# Mutating a minibinder against molybdopterin synthase

The binder covered a patch of the bacterial molybdopterin synthase catalytic subunit where two helices meet neighbouring loops and strands. This surface mixes aromatic and aliphatic side chains with charged groups and exposed backbone.

Target sequence: MFEIVNQKINTDAVIESVATPEAGAISTFIGVTRNFTGDLDVDYLNYEAYDDMAIKMMQKIGDMALEKYDIRKISIVHRIGKVKIKEASVVIAVSSSHRKPAIEACHYAIDTLKELVPIWKKEFLASGEQKWIANRSEVH

Starting binder, a 65-residue minibinder with three helices: NRKEIELKIKELIEKLKEASGGKIDEDEAKRMFKMYVERLEAIEDEERFANTAKQIISGLKEELQ

In silico complex, binder last:
Amino acid sequence: MFEIVNQKINTDAVIESVATPEAGAISTFIGVTRNFTGDLDVDYLNYEAYDDMAIKMMQKIGDMALEKYDIRKISIVHRIGKVKIKEASVVIAVSSSHRKPAIEACHYAIDTLKELVPIWKKEFLASGEQKWIANRSEVH
Amino acid sequence: NRKEIELKIKELIEKLKEASGGKIDEDEAKRMFKMYVERLEAIEDEERFANTAKQIISGLKEELQ
Repeated sequence: MFEIVNQKINTDAVIESVATPEAGAISTFIGVTRNFTGDLDVDYLNYEAYDDMAIKMMQKIGDMALEKYDIRKISIVHRIGKVKIKEASVVIAVSSSHRKPAIEACHYAIDTLKELVPIWKKEFLASGEQKWIANRSEVH
Repeated sequence: NRKEIELKIKELIEKLKEASGGKIDEDEAKRMFKMYVERLEAIEDEERFANTAKQIISGLKEELQ
């Protein structure tokens, strides 16, 4: 499952999409909206994407994860449009026989998504100010 | 070098805007370019930079086909 959605992500459906009888582990990443960025109070976010390319790139990330890690399934769903505080913007689920490959592939997938996928966001601050933010890889 | 790679990405995004039939406007093209430049410039390791840039360029080229 590799999707761009314009409404609340069904997290349970994403997790179920990677469940198989052979998988003993599922790892999940949920990116949620915080009420701050640096010293600034955030009211909500608005995500934009180039949808066709974003879906193809998320699918490519899934293919690379399957090649690199001993996992069974991976799903990536990203939300566009308005995302409120505490709501999810992205859900990744990865299943594998054992926990370590699932956790590592999930980490790989979110980092790679933030590098490659044409999704960006605008922060709407509590002050009423607005600014565009690129998604970035976080250094670990 | 990094500047040559960034210019190539700019070129491909401009071509994508032109081919989009209005789906991508000038402001969206600028945001997409700025986004990719900021992501790439955050990568210190040259091998990681090159691999990431190659994948971005490949994705842009596939959209142009």

All structures and binding effects described here came from computer prediction, and none from a bench experiment. Each variant was built on, and compared with, the best design so far, called the current lead. Mutations always refer to the binder.

## 1. T52V/E63Q

Both mutations were in helix 3. T52 grazed target E115 and L116. E63 lay against target Y50 and M53 and formed a salt bridge with target K56, but also sat near the like charge of target D52.

Relative to the starting design, the variant was predicted to bind better, and it became the current lead. V52 rested against target E115, Q63 kept the M53 contact, and binder M32 gained one with Y50. Relief of repulsion from D52 may have outweighed the lost salt bridge, or valine may have fitted more snugly than polar threonine.

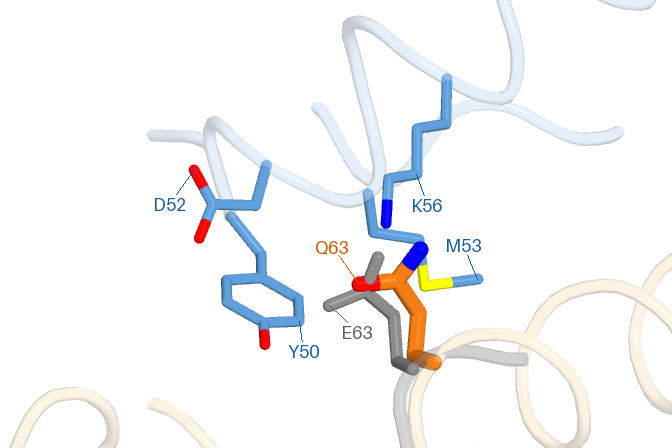
E63Q beside target Y50, D52, M53 and K56, with the old side chain gray, the new one orange and target residues blue. In every panel, a dashed line is a polar contact in that particular model; the description keeps to bonds found in a majority of the models.

## 2. R31E

R31, in helix 2, formed a salt bridge with target E48 and lay against target W120.

Carrying R31E, the binder was severely impaired in predicted binding, and no reliable complex emerged. The charge reversal probably turned attraction to E48 into repulsion, adding to that from binder E28 nearby.

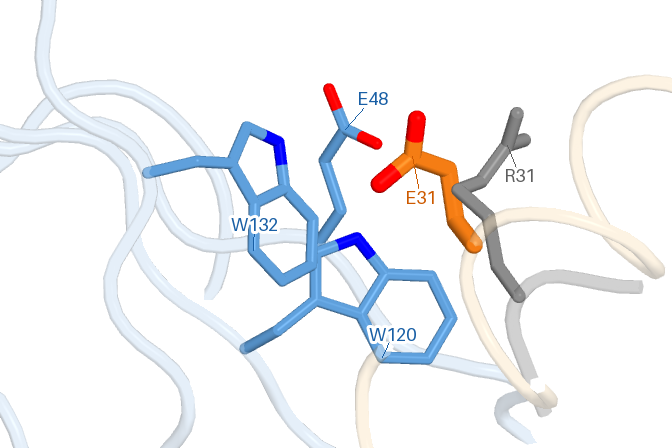
R31E with target E48, W120 and W132.

## 3. I56D/E62I

In helix 3, I56 only brushed target E115 and L116, while E62 paired with target K60.

The prediction placed I56D/E62I far below the current lead, with no dependable placement on the target. Aspartate may have been costly beside a leucine and another acid, and isoleucine could not form the salt bridge. Either change could have been responsible.

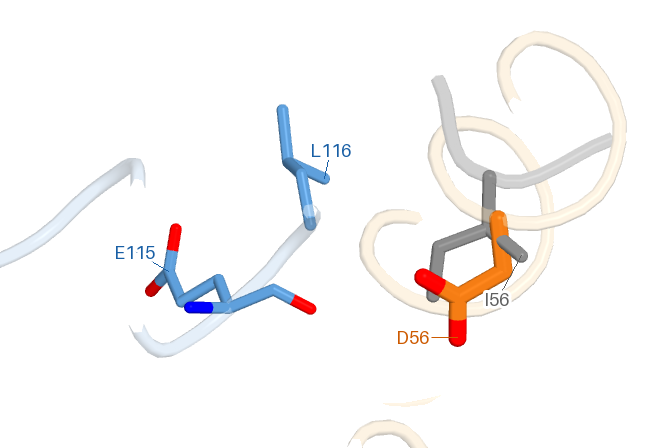
I56D, laid onto the earlier design's pose, with target E115 and L116.

## 4. I56V

This variant shortened the same isoleucine, at the fringe of target E115 and L116, by one carbon.

According to the model, I56V likely had little effect on binding, and it was not kept. Valine lightly touched target M53, E115 and L116. It preserved the branched, nonpolar character, which seemed sufficient here.

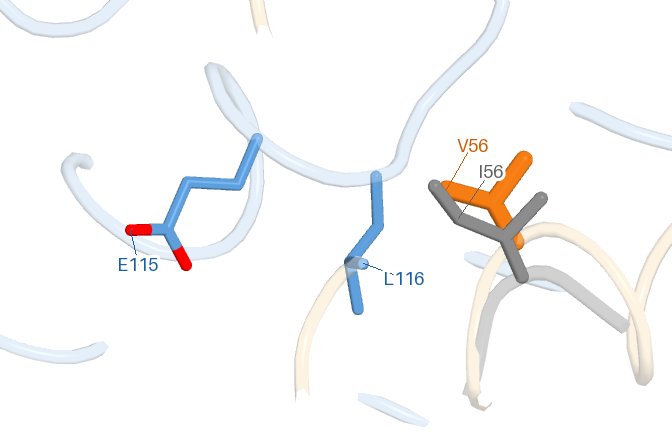
I56V with target E115 and L116.

## 5. E38A/R48K

E38, in helix 2, had no persistent target contact in the current lead. R48, in helix 3, formed a salt bridge with target E115.

Relative to the current lead, E38A/R48K was expected to bind better, and both mutations were carried forward. K48 kept the bridge, A38 made no lasting contact, and binder M32 lost touch with target Y50. These contacts did not explain the gain, although alanine generally favors helix formation.

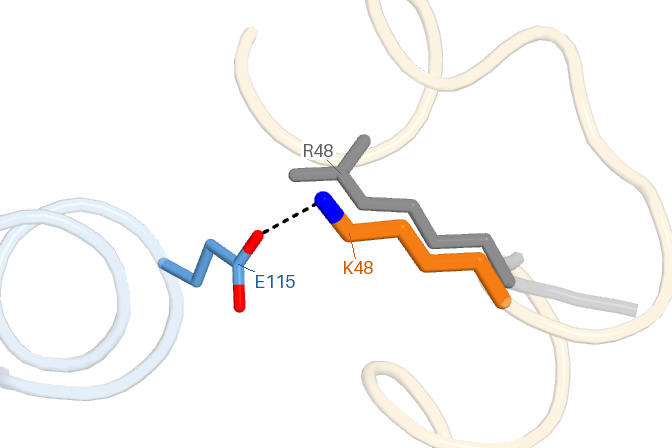
R48K with target E115.

## 6. Y36R/R39V/E62R

In helix 2, Y36 hydrogen-bonded to the backbone of target L116 and lay against L116 and P118. R39 hydrogen-bonded to the backbone of target K114, V117 and I119 and leaned on K114 and E115. E62, in helix 3, paired with target K60.

With these three mutations, computed binding was greatly weakened, and the model could not settle on a complex. Valine had no side-chain hydrogen-bond donors, R36 gave up an aromatic ring, and R62 put a positive charge near K60. Any of these could have contributed.

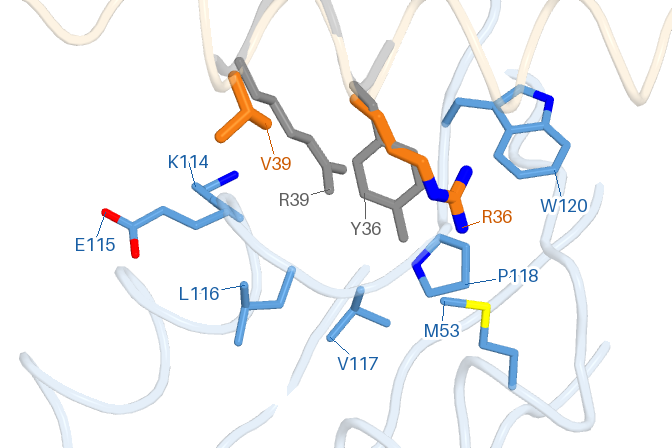
R39V and Y36R, laid onto the earlier design's pose, with target M53, K114 through P118, and W120.

## 7. I56F/L60I

Both sites were in helix 3. I56 skimmed target M53, E115 and L116, and L60 rested on M53.

The model ranked I56F/L60I far beneath the current lead. F56 met target L116 and I60 still met M53. Binder K23 gained a contact with target Y50, and Q63 hydrogen-bonded to target Y50 and K56. However, Y36 lost its backbone bond to L116 and its P118 contact, and R39 no longer leaned on K114. The larger ring or altered branching may have nudged helix 2 out of place.

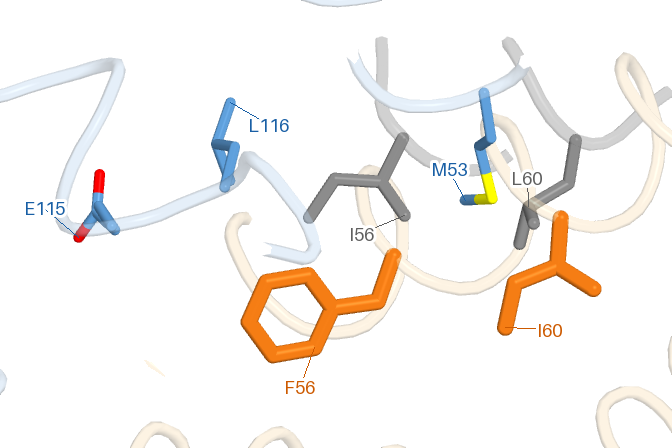
I56F and L60I with target M53, E115 and L116.

## 8. R39E

This mutation changed only R39, the helix 2 residue bonded to the backbone of target K114, V117 and I119.

From the prediction, R39E likely diminished binding sharply, leaving no trustworthy pose. Arginine presumably donated its hydrogen bonds to backbone carbonyl oxygens. Glutamate could not do so, and it brought negative charge toward those oxygens and target E115.

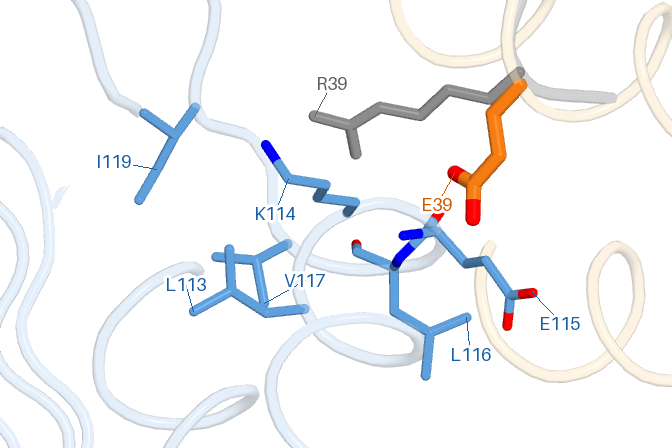
R39E, laid onto the earlier design's pose, with target L113 through V117, and I119.

## 9. R39I

Besides bonding to the backbone, R39 laid its side chain along target K114 and E115. Here it was exchanged for a nonpolar residue.

Compared with the current lead, R39I was predicted to bind far worse, again without a credible complex. Since an uncharged replacement also fared badly, repulsion alone could not account for the R39E result. Loss of arginine's reach and hydrogen bonds fitted both.

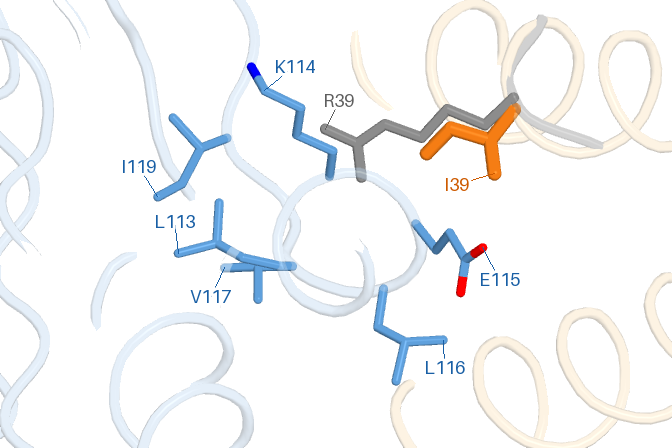
R39I, laid onto the earlier design's pose, with target L113 through V117, and I119.

## 10. I24L

I24 sat in the loop between helices 1 and 2, against target Y50.

Carrying I24L, the binder improved in modelled binding and became the current lead. L24 touched the same tyrosine, so no new contact accounted for the gain. Leucine branches farther from the backbone and may have fitted the ring or the loop more comfortably.

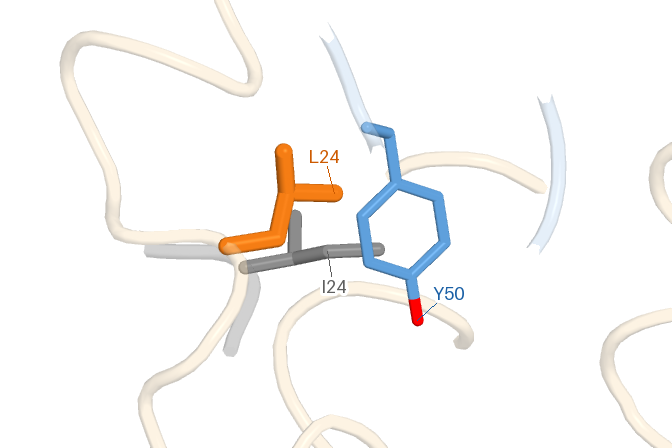
I24L with target Y50.

## 11. E62V/Q63R

Near the end of helix 3, E62 paired with target K60, and Q63 lay against target Y50, D52 and M53.

The calculation put E62V/Q63R far below the current lead. R63 kept those contacts and added a hydrogen bond to Y50 and a salt bridge with D52. V62, however, had no regular partner, and binder M32 lost target M53. The new polar links apparently did not repay these losses. All three variants that replaced E62 fared badly, but each carried other mutations.

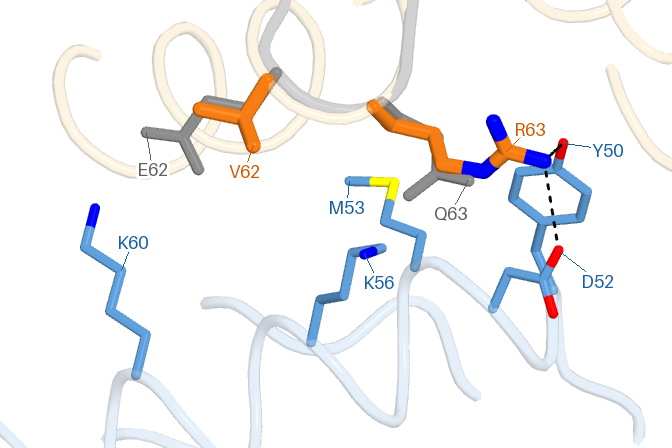
Q63R and E62V with target Y50, D52, M53, K56 and K60.

## 12. K3R/Q55Y

K3, in helix 1, made no sustained contact with the target. Q55, in helix 3, rested on target L116.

By the model's account, K3R/Q55Y likely left binding about the same, and it was not adopted. R3 found no partner, while Y55 spanned target M64 and L116. An aromatic ring suits such nonpolar neighbours, but the extra contact brought no evident benefit.

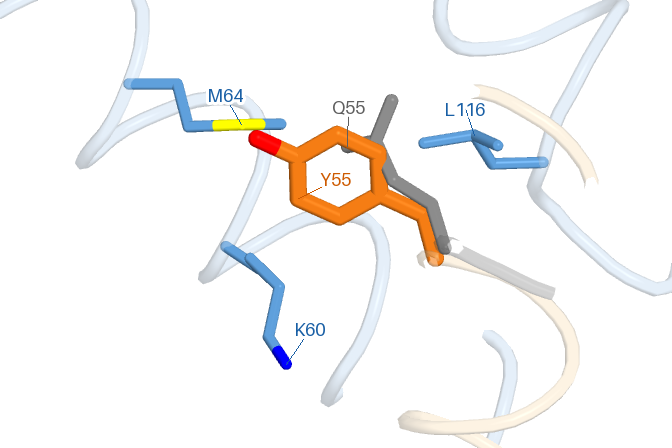
Q55Y with target K60, M64 and L116.

## 13. A38L/S58E

In the current lead, A38 of helix 2 touched target A134 and N135. S58, in helix 3, just reached target K60.

Relative to that lead, A38L/S58E was expected to bind about equally, so the lead stood. L38 contacted only A134, and E58 formed no steady salt bridge with K60. Both positions seemed peripheral enough to tolerate these changes.

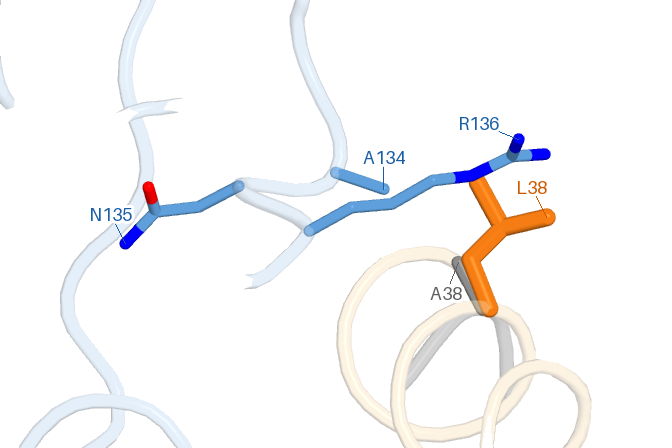
A38L with target A134, N135 and R136.

## 14. K30E/Q55Y

K30, in helix 2, had no stable target partner, and Q55 still lay on target L116.

With K30E/Q55Y, the binder was essentially unchanged in predicted binding, and neither mutation was retained. Y55 reached target K60, M64 and L116, while E30 stayed unengaged. Unlike the reversal at neighbouring R31, this one broke no salt bridge to the target, which probably explained the tolerance.

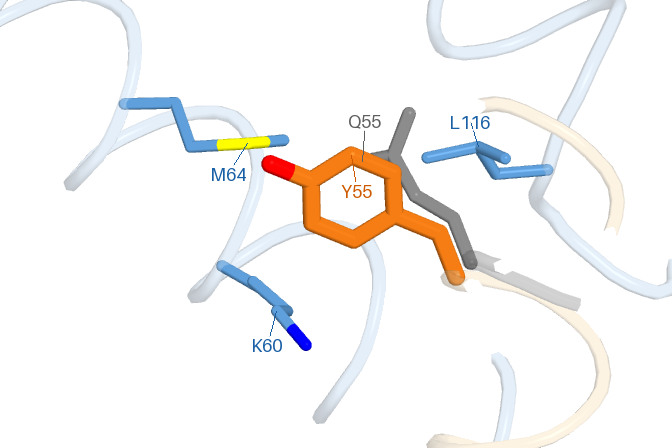
Q55Y with target K60, M64 and L116.

## 15. K48Y/S58Y

Along helix 3, K48 formed a salt bridge with target E115, and S58 grazed target K60.

The model placed K48Y/S58Y below the current lead. Y48 lay against E115 and hydrogen-bonded to it, Y58 leaned on K60, and binder A38 lost target A134. A neutral hydrogen bond may have been a poor substitute for the charge pair, though S58Y could also have contributed.

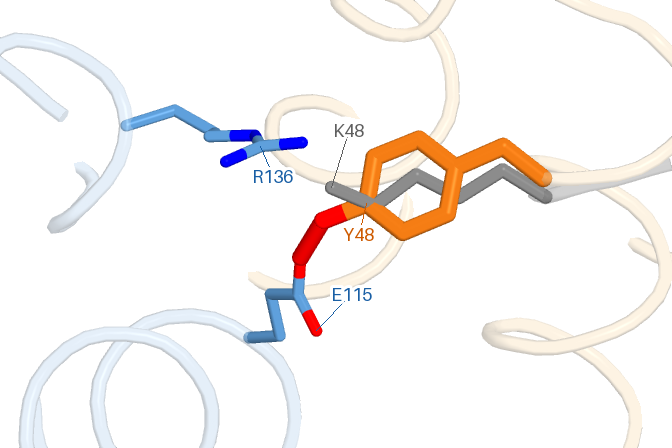
K48Y with target E115 and R136.

## 16. K23E/R39K

K23, in the loop after helix 1, formed a salt bridge with target D52. R39 was hydrogen-bonded to the backbone of target K114, E115, V117 and I119.

The prediction indicated that K23E/R39K likely reduced binding greatly. E23 only skimmed target Y50 and D52, and binder A38 lost target A134. K39 still touched E115 but bonded only to the K114 backbone. Lysine's single amine apparently could not reproduce the network of arginine's broad guanidinium group, although the lost D52 bridge may have shared the blame.

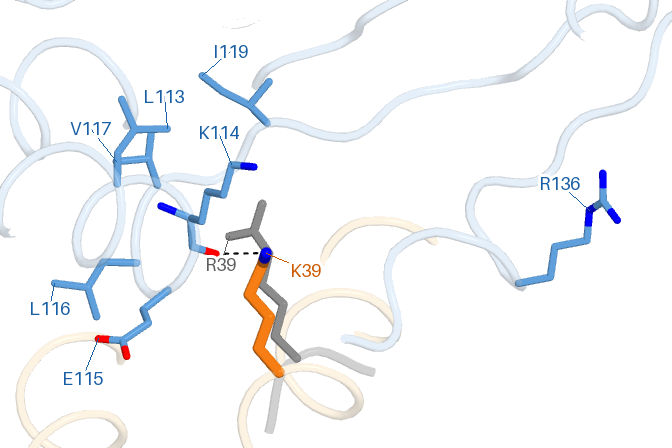
R39K with target L113 through V117, I119 and R136.

## 17. R39Y/Q55K

This variant replaced R39, with its hydrogen bonds to the target backbone, and Q55, which sat against target L116.

Against the current lead, R39Y/Q55K was computed to bind far worse, and its position on the target was uncertain. A rigid ring with one hydroxyl was unlikely to satisfy several carbonyls. That fitted the other R39 replacements, though Q55K was never tested alone.

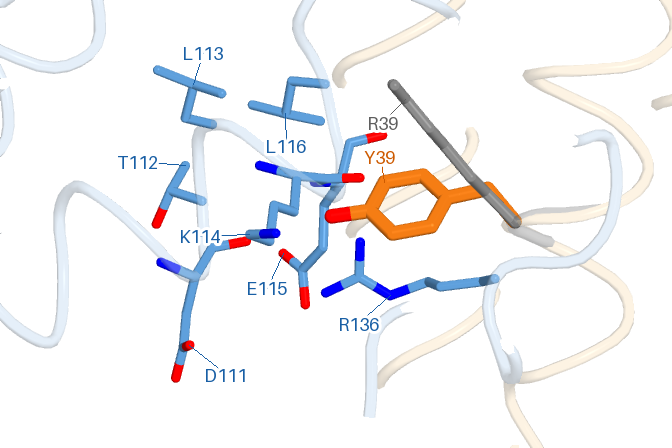
R39Y, laid onto the earlier design's pose, with target D111 through L116, and R136.

## 18. L16V/N51R/Q55Y

L16, in helix 1, touched target Y50. In helix 3, N51 had no consistent target contact and Q55 rested on target L116.

Carrying all three mutations, the binder improved in predicted binding and became the current lead. V16 stayed on Y50, R51 found no steady partner, and Y55 covered target M64 and L116. Q55Y had appeared in two neutral variants, which suggested a role for the other mutations or the combination, but the contacts did not settle this.

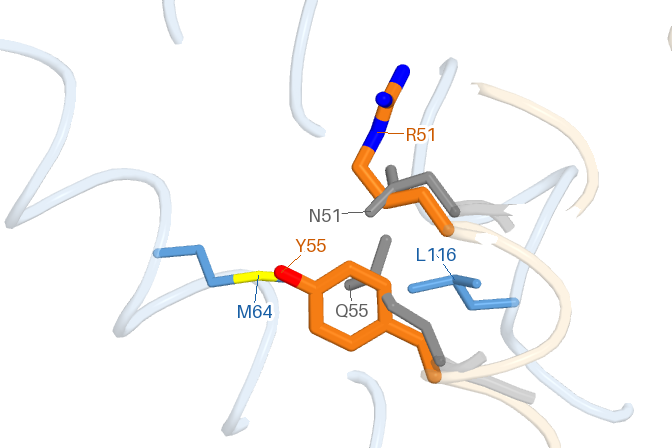
Q55Y and N51R with target M64 and L116.

## The resulting design

Variant 18 was the best overall, carrying L16V, I24L, E38A, R48K, N51R, T52V, Q55Y and E63Q. It was predicted to bind far better than the starting design, with a confidently modelled interface.

Final sequence: NRKEIELKIKELIEKVKEASGGKLDEDEAKRMFKMYVARLEAIEDEEKFARVAKYIISGLKEQLQ

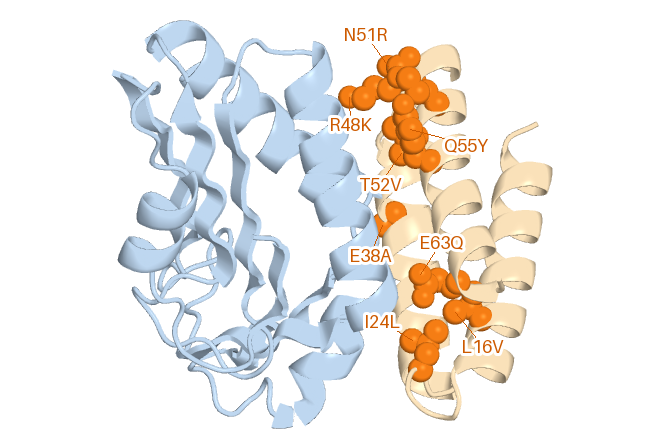
The final complex, with the target pale blue, the binder pale orange and side chains that differ from the start as orange spheres.

## What this target wants from a binder

The predictions favored two arginines in binder helix 2: R39, bonding to the backbone of target K114, V117 and I119, and R31, pairing with target E48 beside W120. Between them, binder M32, M35 and Y36 covered the nonpolar surface of target M53, L116, P118 and W120, with Y36 adding a backbone hydrogen bond.

Around this core, the model favored aliphatic residues at binder positions 16 and 24 against target Y50, leucine at 60 and neutral glutamine at 63 against target M53, and a positive residue at 48 for target E115, with valine at 52 alongside. Isoleucine or valine suited position 56, and tyrosine was accommodated at 55. Binder K23 and E62, partners of target D52 and K60, appeared worth keeping, though neither was changed alone.

The predictions argued against replacing R39, even with lysine, and against an acid at 31. Less conclusively, they disfavored charge or bulk at 56 and the loss of charge at 48. Extra contacts at the rim did not help when those in the core were disturbed.